# Side-chain replacements in a nanobody against a ModE family regulator

The target is a ModE family transcriptional regulator from Bacteroidota.

Target sequence: MKKFKFKYWVENEGEKFYGPGPNELVKRIHKEGSLSKAAAQMNMSYKKAWDLVQRLNKHAAEPLVILKKGGSHGGGAEITPYALKVIREYEKLEQKLSELLEQENNLLKIIK

Starting nanobody, numbered sequentially rather than by an antibody scheme: QWQLVESGGGLVQAGGSLRLSCTASGFTFSDNSMGWYRQTAGNEREWVAFIFSDGDTIYADSVKGRFTISRDNAKNTVYLQMNSLKPEDTAVYYCATIRVDGGLAYWYWGQGTPVTVSS

Here is the predicted structure of the unmutated complex.
């Protein structure tokens, strides 16, 4: 059975800013309370995860992730209420796009 | 210079209600999201509720439907209306906001107001 798959992301000045990867990382930080554990679950290096968090906090309207002082053991971390709102809106839009693709299936009919 | 001062805590029977207040100073209140956390002895602070600068709200699952966060920007005050209180709601309640200073983000906390819910 043929079906649509899609990805989408928000860009900031031509660079990827928020999409499936960042959304997943922020959600895993929320669950684990740790940047290093969240990164490991995504097979992402700690350096890459740290760089991503810094870019998110720098370019978003409010910080998404707070790294805890004394979290030197690969970092206690938590997400902000702003991040919870961002996750909610990102996933709400994803659901709307999925519903649109289910309604607009002429391509699938042609391809069979 | 930033201050968050909580009030309204006390002793209440299970099933009862309390309203907590937090008065803020030293920053532009209407630009900041505000929140409530709570802490029991020997445990980490637990998120309870947040209200954004645009008025949107979110709640922890454990309090959804029982607690209501609200704000009055004219009084620089955030409130937590706590209804249908349970003994497990017993904690010190903290008002919180996020401060960005020198490119770093961190929590800024009030002193806390204790709440005891007796069975």
């Amino acid at each position: 059975m043929k079906k649509f798959k899609f990805k989408y992301w928000v860009e900031n000045e031509g660079e990827k800013f928020y999409g499936p990867g960042p959304n997943e990382l922020v959600k895993r930080i929320h669950k684990e309370g740790s940047l290093s554990k969240a990164a490991a679950q995504m097979n992402m290096s700690y350096k890459k995860a740290w760089d991503l968090v810094q870019r998110l906090n720098k370019h978003a309207a409010e910080p998404l992730v707070i790294l805890k002082k004394g979290g030197s053991h690969g970092g206690g971390a938590e997400i902000t209420p702003y991040a919870l709102k961002v996750i909610r809106e990102y996933e709400k839009l994803e659901q709307k796009l999925s519903e649109l693709l289910e309604q607009e299936n002429n391509l699938l009919k042609i391809i069979k | 210079q930033w201050q968050l001062v909580e009030s309204g805590g006390g002793l209440v029977q299970a099933g009862g209600s309390l309203r907590l207040s937090c008065t803020a100073s030293g920053f532009t209140f209407s630009d900041n999201s505000m929140g409530w956390y709570r802490q029991t002895a020997g445990n980490e602070r637990e998120w309870v509720a947040f209200i954004f600068s645009d008025g949107d709200t979110i709640y922890a699952d454990s309090v959804k439907g029982r607690f209501t966060i609200s704000r009055d920007n004219a009084k620089n005050t955030v409130y937590l209306q706590m209804n249908s209180l349970k003994p497990e709601d017993t904690a010190v309640y903290y008002c919180a906001t996020i401060r960005v200073d020198g490119g770093l983000a961190y929590w800024y906390w009030g002193q806390g107001t204790p709440v005891t819910v007796s069975s």

Nothing here was measured: the structures and the effects on binding are all computed predictions.

## 1. I58L

In the starting nanobody, our first template, Ile58 of CDR2 rests against the target's Pro81 and Leu84. Replacing it with leucine is expected to help, and this design becomes the template. Leu58 keeps Pro81 but lets go of Leu84, so the contacts alone do not explain the gain.

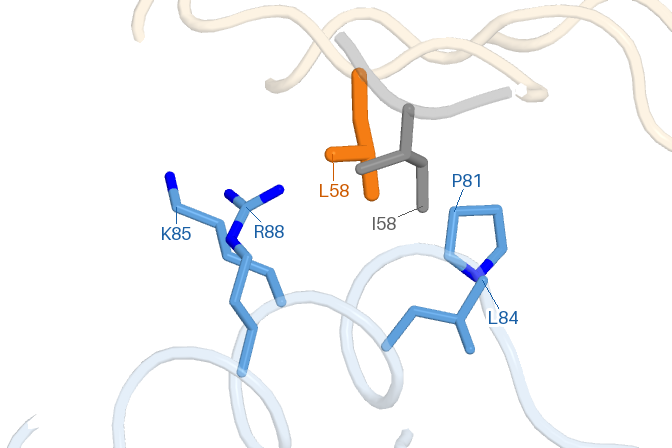
I58L, with the old side chain in gray, the new one in orange, and target residues Pro81, Leu84, Lys85 and Arg88 in blue. Only one of the repeated predictions is pictured each time, with dashes for its possible hydrogen bonds; a bond that most other predictions lack is treated as absent in the text.

## 2. G103A

Gly103 in CDR3 makes a backbone hydrogen bond to the target's Gln54. Alanine here is predicted to be neutral, and the template keeps glycine. Ala103 only grazes Gln54, and the binder's Phe52 loses contact with target Glu62, which suggests that neither interaction counts for much in this template.

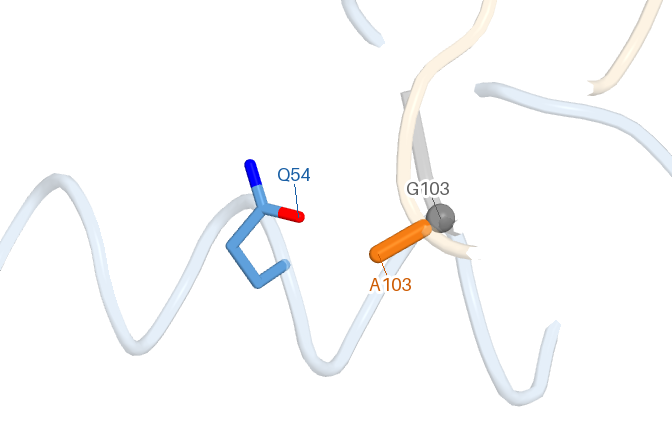
G103A beside the target's Gln54.

## 3. F50I

The ring of Phe50, in CDR2, lies against target Pro81. With isoleucine in its place, predicted binding is weaker. Ile50 still reaches Pro81, but the binder's Leu58 shifts from that proline to Leu84, and its Phe52 leaves target Glu62. A flat ring may seat CDR2 better than a short, branched chain does.

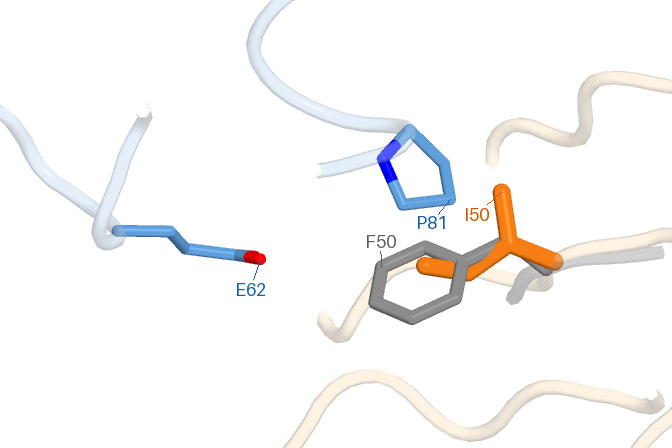
F50I with target residues Glu62 and Pro81.

## 4. A105R

Ala105 in CDR3 touches the target's Pro63. The arginine design scores far below the template. It cannot be placed reliably on the target, so its contacts are unknown, but a long, charged chain probably fits poorly where a methyl group sat.

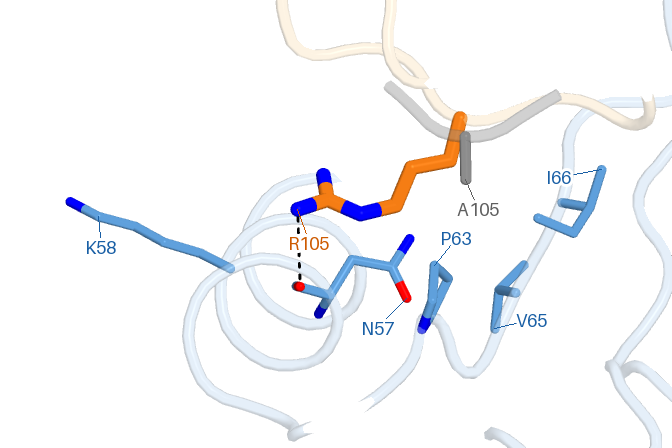
A105R among target residues Asn57, Lys58, Pro63, Val65 and Ile66.

## 5. W107R

Trp107 in CDR3 covers the target's Ile66 and Pro81 and hydrogen-bonds to its Glu78. Arginine is predicted to be strongly deleterious. No dependable binding geometry emerges. Although arginine could in principle pair with the glutamate, it presumably cannot stand in for the broad nonpolar face of the indole.

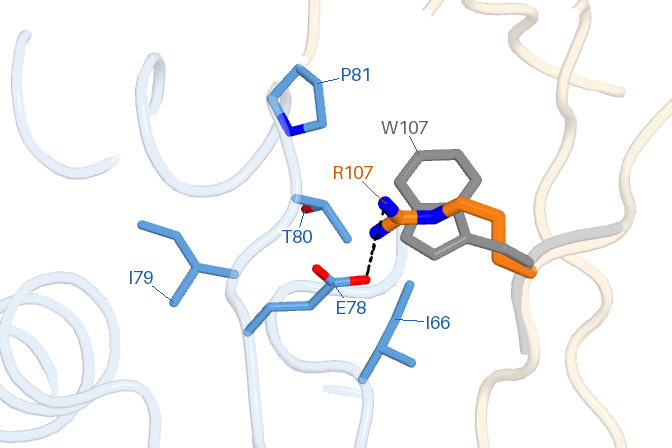
W107R with the target's Ile66 and its stretch from Glu78 to Pro81.

## 6. A105L

This replacement puts leucine at the binder's Ala105, against target Pro63. The modelled interaction gets much weaker, and the nanobody's placement is uncertain. Since a nonpolar chain fails here as a charged one did, size is the likelier problem.

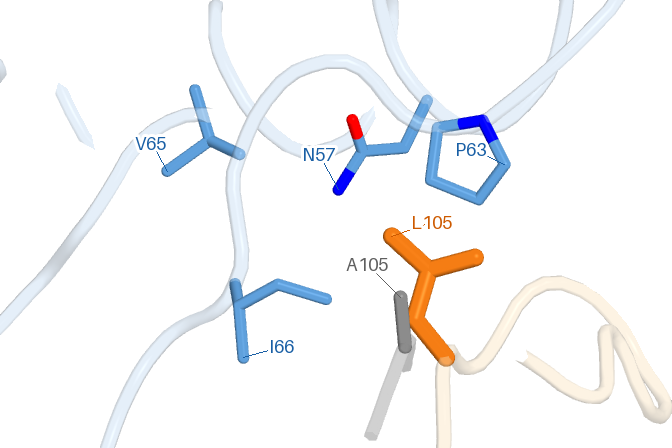
A105L laid onto the earlier design's pose, near target Asn57, Pro63, Val65 and Ile66.

## 7. F52W

Phe52 in CDR2 sits among the target's Glu62, Tyr82 and Lys85. Enlarging it to tryptophan is expected to hurt, so phenylalanine stays. The resulting complex is too uncertain to read contacts from, though the site may simply lack room for a second ring.

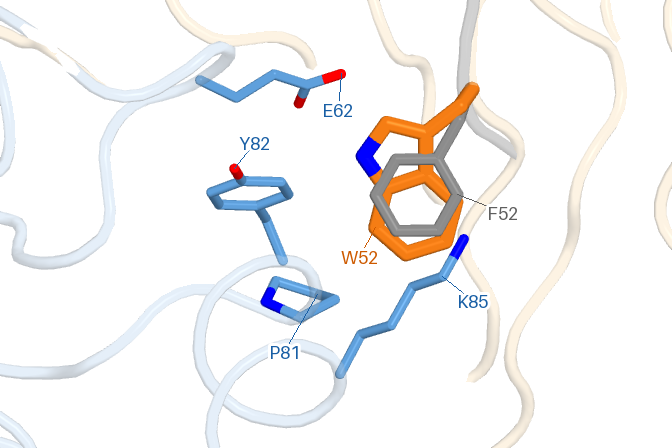
F52W laid onto the earlier design's pose, near target Glu62, Pro81, Tyr82 and Lys85.

## 8. I98H

Ile98 in CDR3 contacts Pro63, Ile66 and Thr80 of the target. Histidine scores about level with the template and is not carried forward. His98 retains Pro63 and Thr80 while losing Ile66, so this position seems to tolerate some change in shape and polarity.

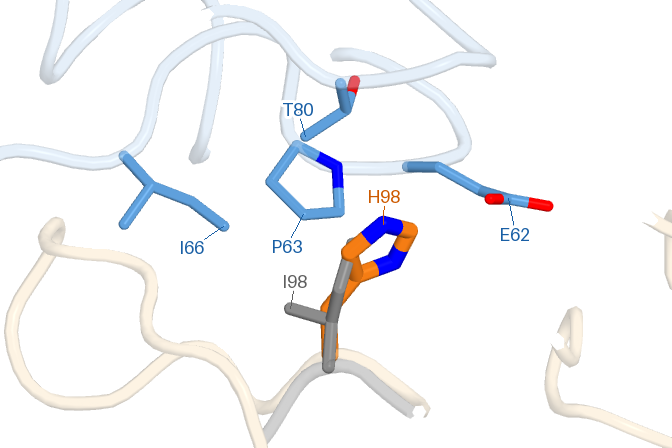
I98H with target residues Glu62, Pro63, Ile66 and Thr80.

## 9. A105P

The binder's Ala105, which touches target Pro63, now becomes proline. Predicted binding is much stronger, and the template from here on is I58L+A105P. Pro105 holds on to Pro63 and also reaches the target's Ile66. Its compact ring probably adds nonpolar contact without projecting as far as leucine or arginine, and it may also stiffen CDR3 in a suitable conformation.

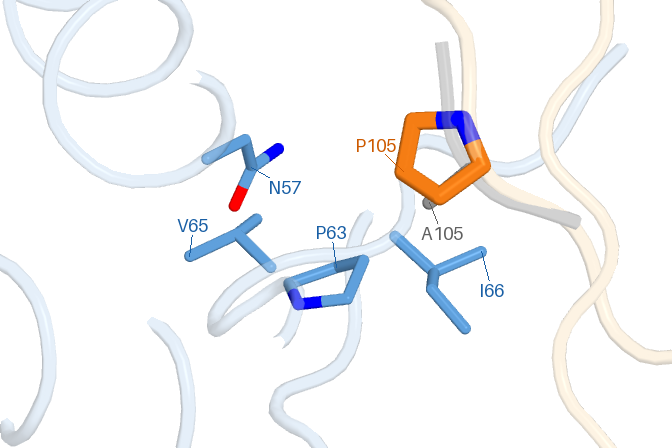
A105P with target residues Asn57, Pro63, Val65 and Ile66.

## 10. W107H

The binder's Trp107 still spans target Ile66 and Pro81, with its hydrogen bond to Glu78. A histidine replacement scores below the template. His107 preserves the hydrogen bond and lies against Ile66 and Glu78, but it misses Pro81, and the binder's Ile98 loses target Pro63. The hydrogen bond is apparently not enough without the larger ring's coverage.

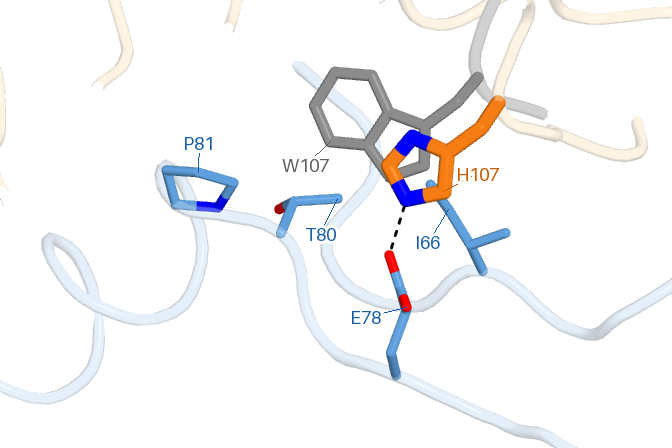
W107H beside the target's Ile66, Glu78, Thr80 and Pro81.

## 11. F50Y

Tyrosine adds a hydroxyl to the binder's Phe50, the ring that meets target Pro81. This is predicted to be beneficial, and the template becomes I58L+A105P+F50Y. Tyr50 stays on Pro81 and gains a hydrogen bond to the target's Glu62. The likely advantage is that the carboxylate gets a partner at no cost in ring packing.

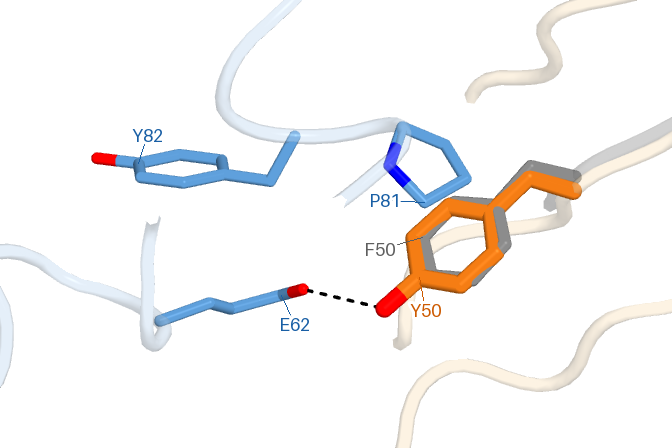
F50Y with target residues Glu62, Pro81 and Tyr82.

## 12. S33R

Ser33 in CDR1 also hydrogen-bonds to target Glu62. Arginine here is expected to hurt badly. Arg33 does lie against Glu62 and form a salt bridge with it, but the binder's Ile98 comes away from target Thr80. Fitting so long a chain may disturb the surrounding interface more than the charge pair can repay.

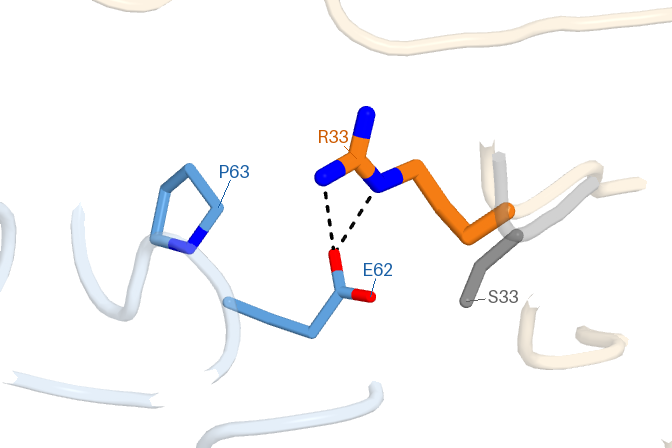
S33R beside the target's Glu62 and Pro63.

## 13. S33H

Histidine is next in place of the binder's Ser33, the partner of target Glu62. The design scores far below the template. His33 touches Glu62 and hydrogen-bonds to it, while the binder's Tyr50 and Phe52 both lose their hold on that glutamate. Taken with arginine, this suggests that serine suits the position because it leaves room for its neighbors.

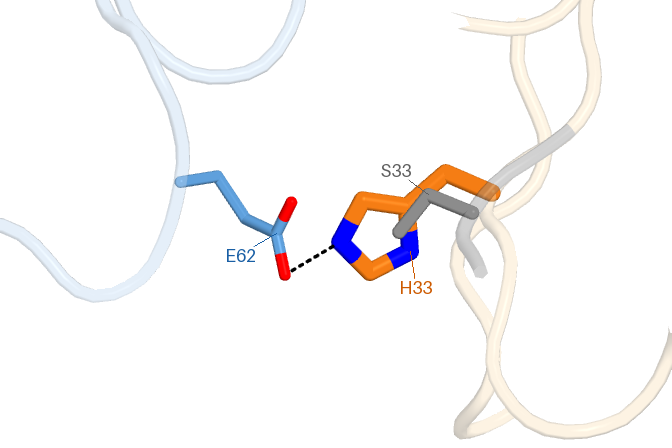
S33H next to target Glu62.

## 14. L58V

In the current template, Leu58 of CDR2 leans on the target's Pro81 and Lys85. Shortening it to valine leaves predicted binding essentially unchanged, and leucine stays. Val58 only brushes those residues, so close packing here appears dispensable in this template.

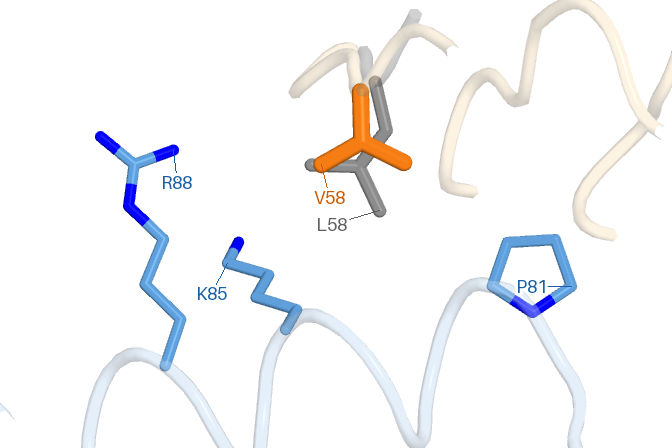
L58V with target residues Pro81, Lys85 and Arg88.

## 15. Y50I

The binder's Tyr50 offers its ring to target Pro81 and its hydroxyl to Glu62. With isoleucine, the modelled interaction gets weaker. Ile50 keeps Pro81 but cannot make the hydrogen bond, and CDR2 resettles: Phe52 trades target Glu62 for Pro81, Leu58 trades target Pro81 for Leu84, and Asp54 gains a salt bridge to target Lys85. These new contacts seem not to make up for the missing ring and hydroxyl.

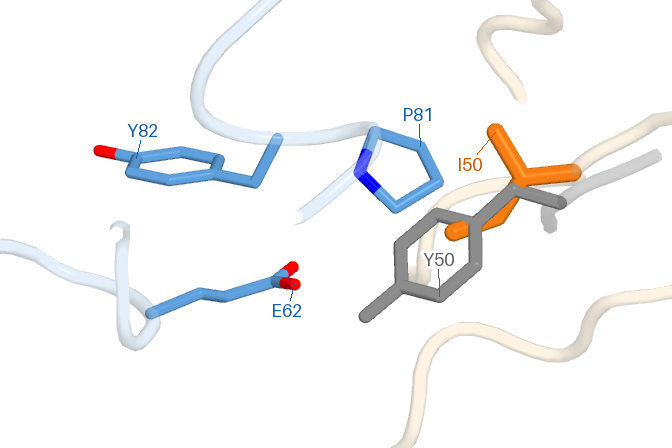
Y50I near the target's Glu62, Pro81 and Tyr82.

## 16. W107R

Arginine again replaces the binder's Trp107, now in the template carrying Pro105 and Tyr50, where the indole still meets target Ile66, Pro81 and Glu78. Predicted binding is once more far weaker. This time the contacts can be read: Arg107 touches Ile66 and forms a salt bridge with Glu78, but misses Pro81. Histidine missed it too, which supports the idea that the indole's breadth is what matters.

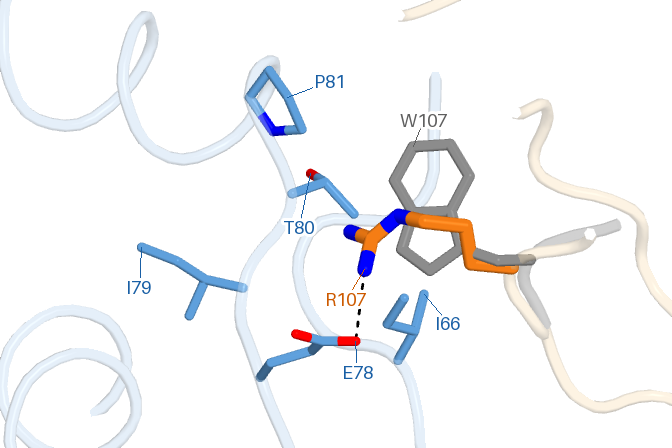
W107R among target residues Ile66, Glu78, Ile79, Thr80 and Pro81.

## 17. Y50R

Here arginine takes the place of the binder's Tyr50, between target Glu62 and Pro81. The replacement is predicted to be severely deleterious. Arg50 pairs with Glu62 and still touches Pro81, and the binder's Trp107 even gains packing against target Glu78, so the contacts do not account for the loss. One possibility is the cost of stripping water from a charged group.

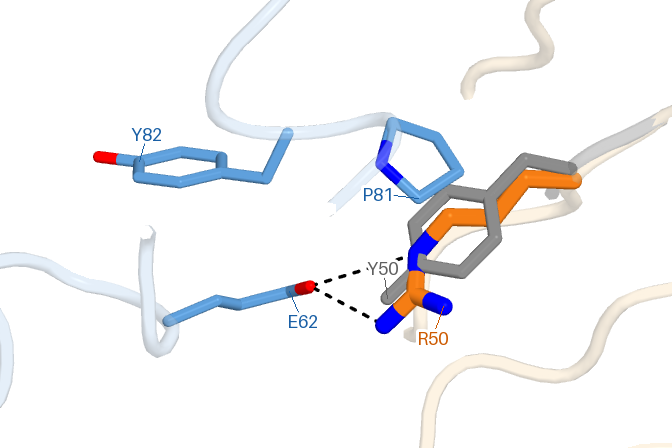
Y50R with target residues Glu62, Pro81 and Tyr82.

## 18. D56E

Asp56 in CDR2 forms a salt bridge with the target's Lys85. Glutamate is expected neither to help nor to hurt, and the template keeps aspartate. Glu56 maintains the bridge and also lies along the lysine, whose flexible chain can probably accommodate either length of acid.

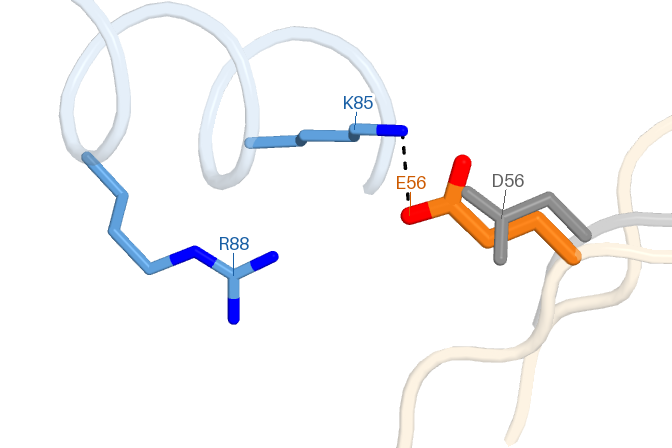
D56E beside the target's Lys85 and Arg88.

## 19. Y50K

Lysine replaces the binder's Tyr50, which hydrogen-bonds to target Glu62 and rests on Pro81. This design scores below the template. Lys50 makes a salt bridge with Glu62 but gives up Pro81, and the binder's Trp47, Phe52 and Leu58 lose target Leu84, Lys85 and Pro81, respectively. As with arginine, a charge pair seems a poor exchange for an aromatic ring.

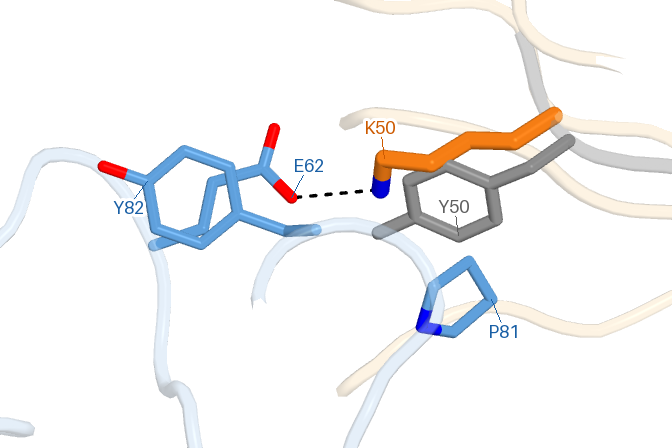
Y50K near target Glu62, Pro81 and Tyr82.

## The final design and what the target wants

The best design is I58L+A105P+F50Y, from design 11. Its predicted binding is much stronger than that of the starting nanobody, and its interface is modelled with confidence.

Final sequence: QWQLVESGGGLVQAGGSLRLSCTASGFTFSDNSMGWYRQTAGNEREWVAYIFSDGDTLYADSVKGRFTISRDNAKNTVYLQMNSLKPEDTAVYYCATIRVDGGLPYWYWGQGTPVTVSS

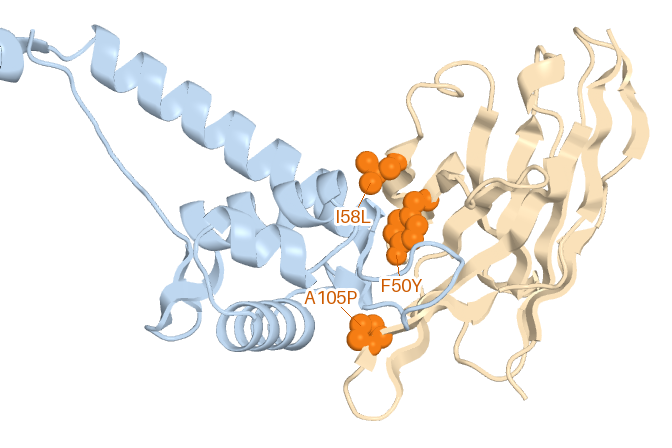
The whole final complex, with the target in pale blue, the binder in pale orange and the side chains changed by I58L+A105P+F50Y as orange spheres.

The predictions favor a binder that covers the target's nonpolar Pro63, Ile66 and Pro81 and meets its Glu62 and Glu78 with neutral hydrogen-bond donors. In CDR3, that means a compact proline at 105 and tryptophan at 107, which supplies both breadth and a donor. Around target Glu62, they favor a small serine at binder position 33, phenylalanine at 52 and an aromatic ring at 50, preferably tyrosine.

Other binder positions look more forgiving. Leucine at 58 scores above isoleucine and about level with valine, either acid serves at 56, and histidine at 98 or alanine at 103 makes little difference.

The predictions argue against extra bulk at binder positions 33, 52 and 105, and against giving up the large rings at 50 and 107. They also discourage answering the target's glutamates with positive charge: arginine at 33, 50 or 107 and lysine at 50 can each form a salt bridge, yet each weakens predicted binding.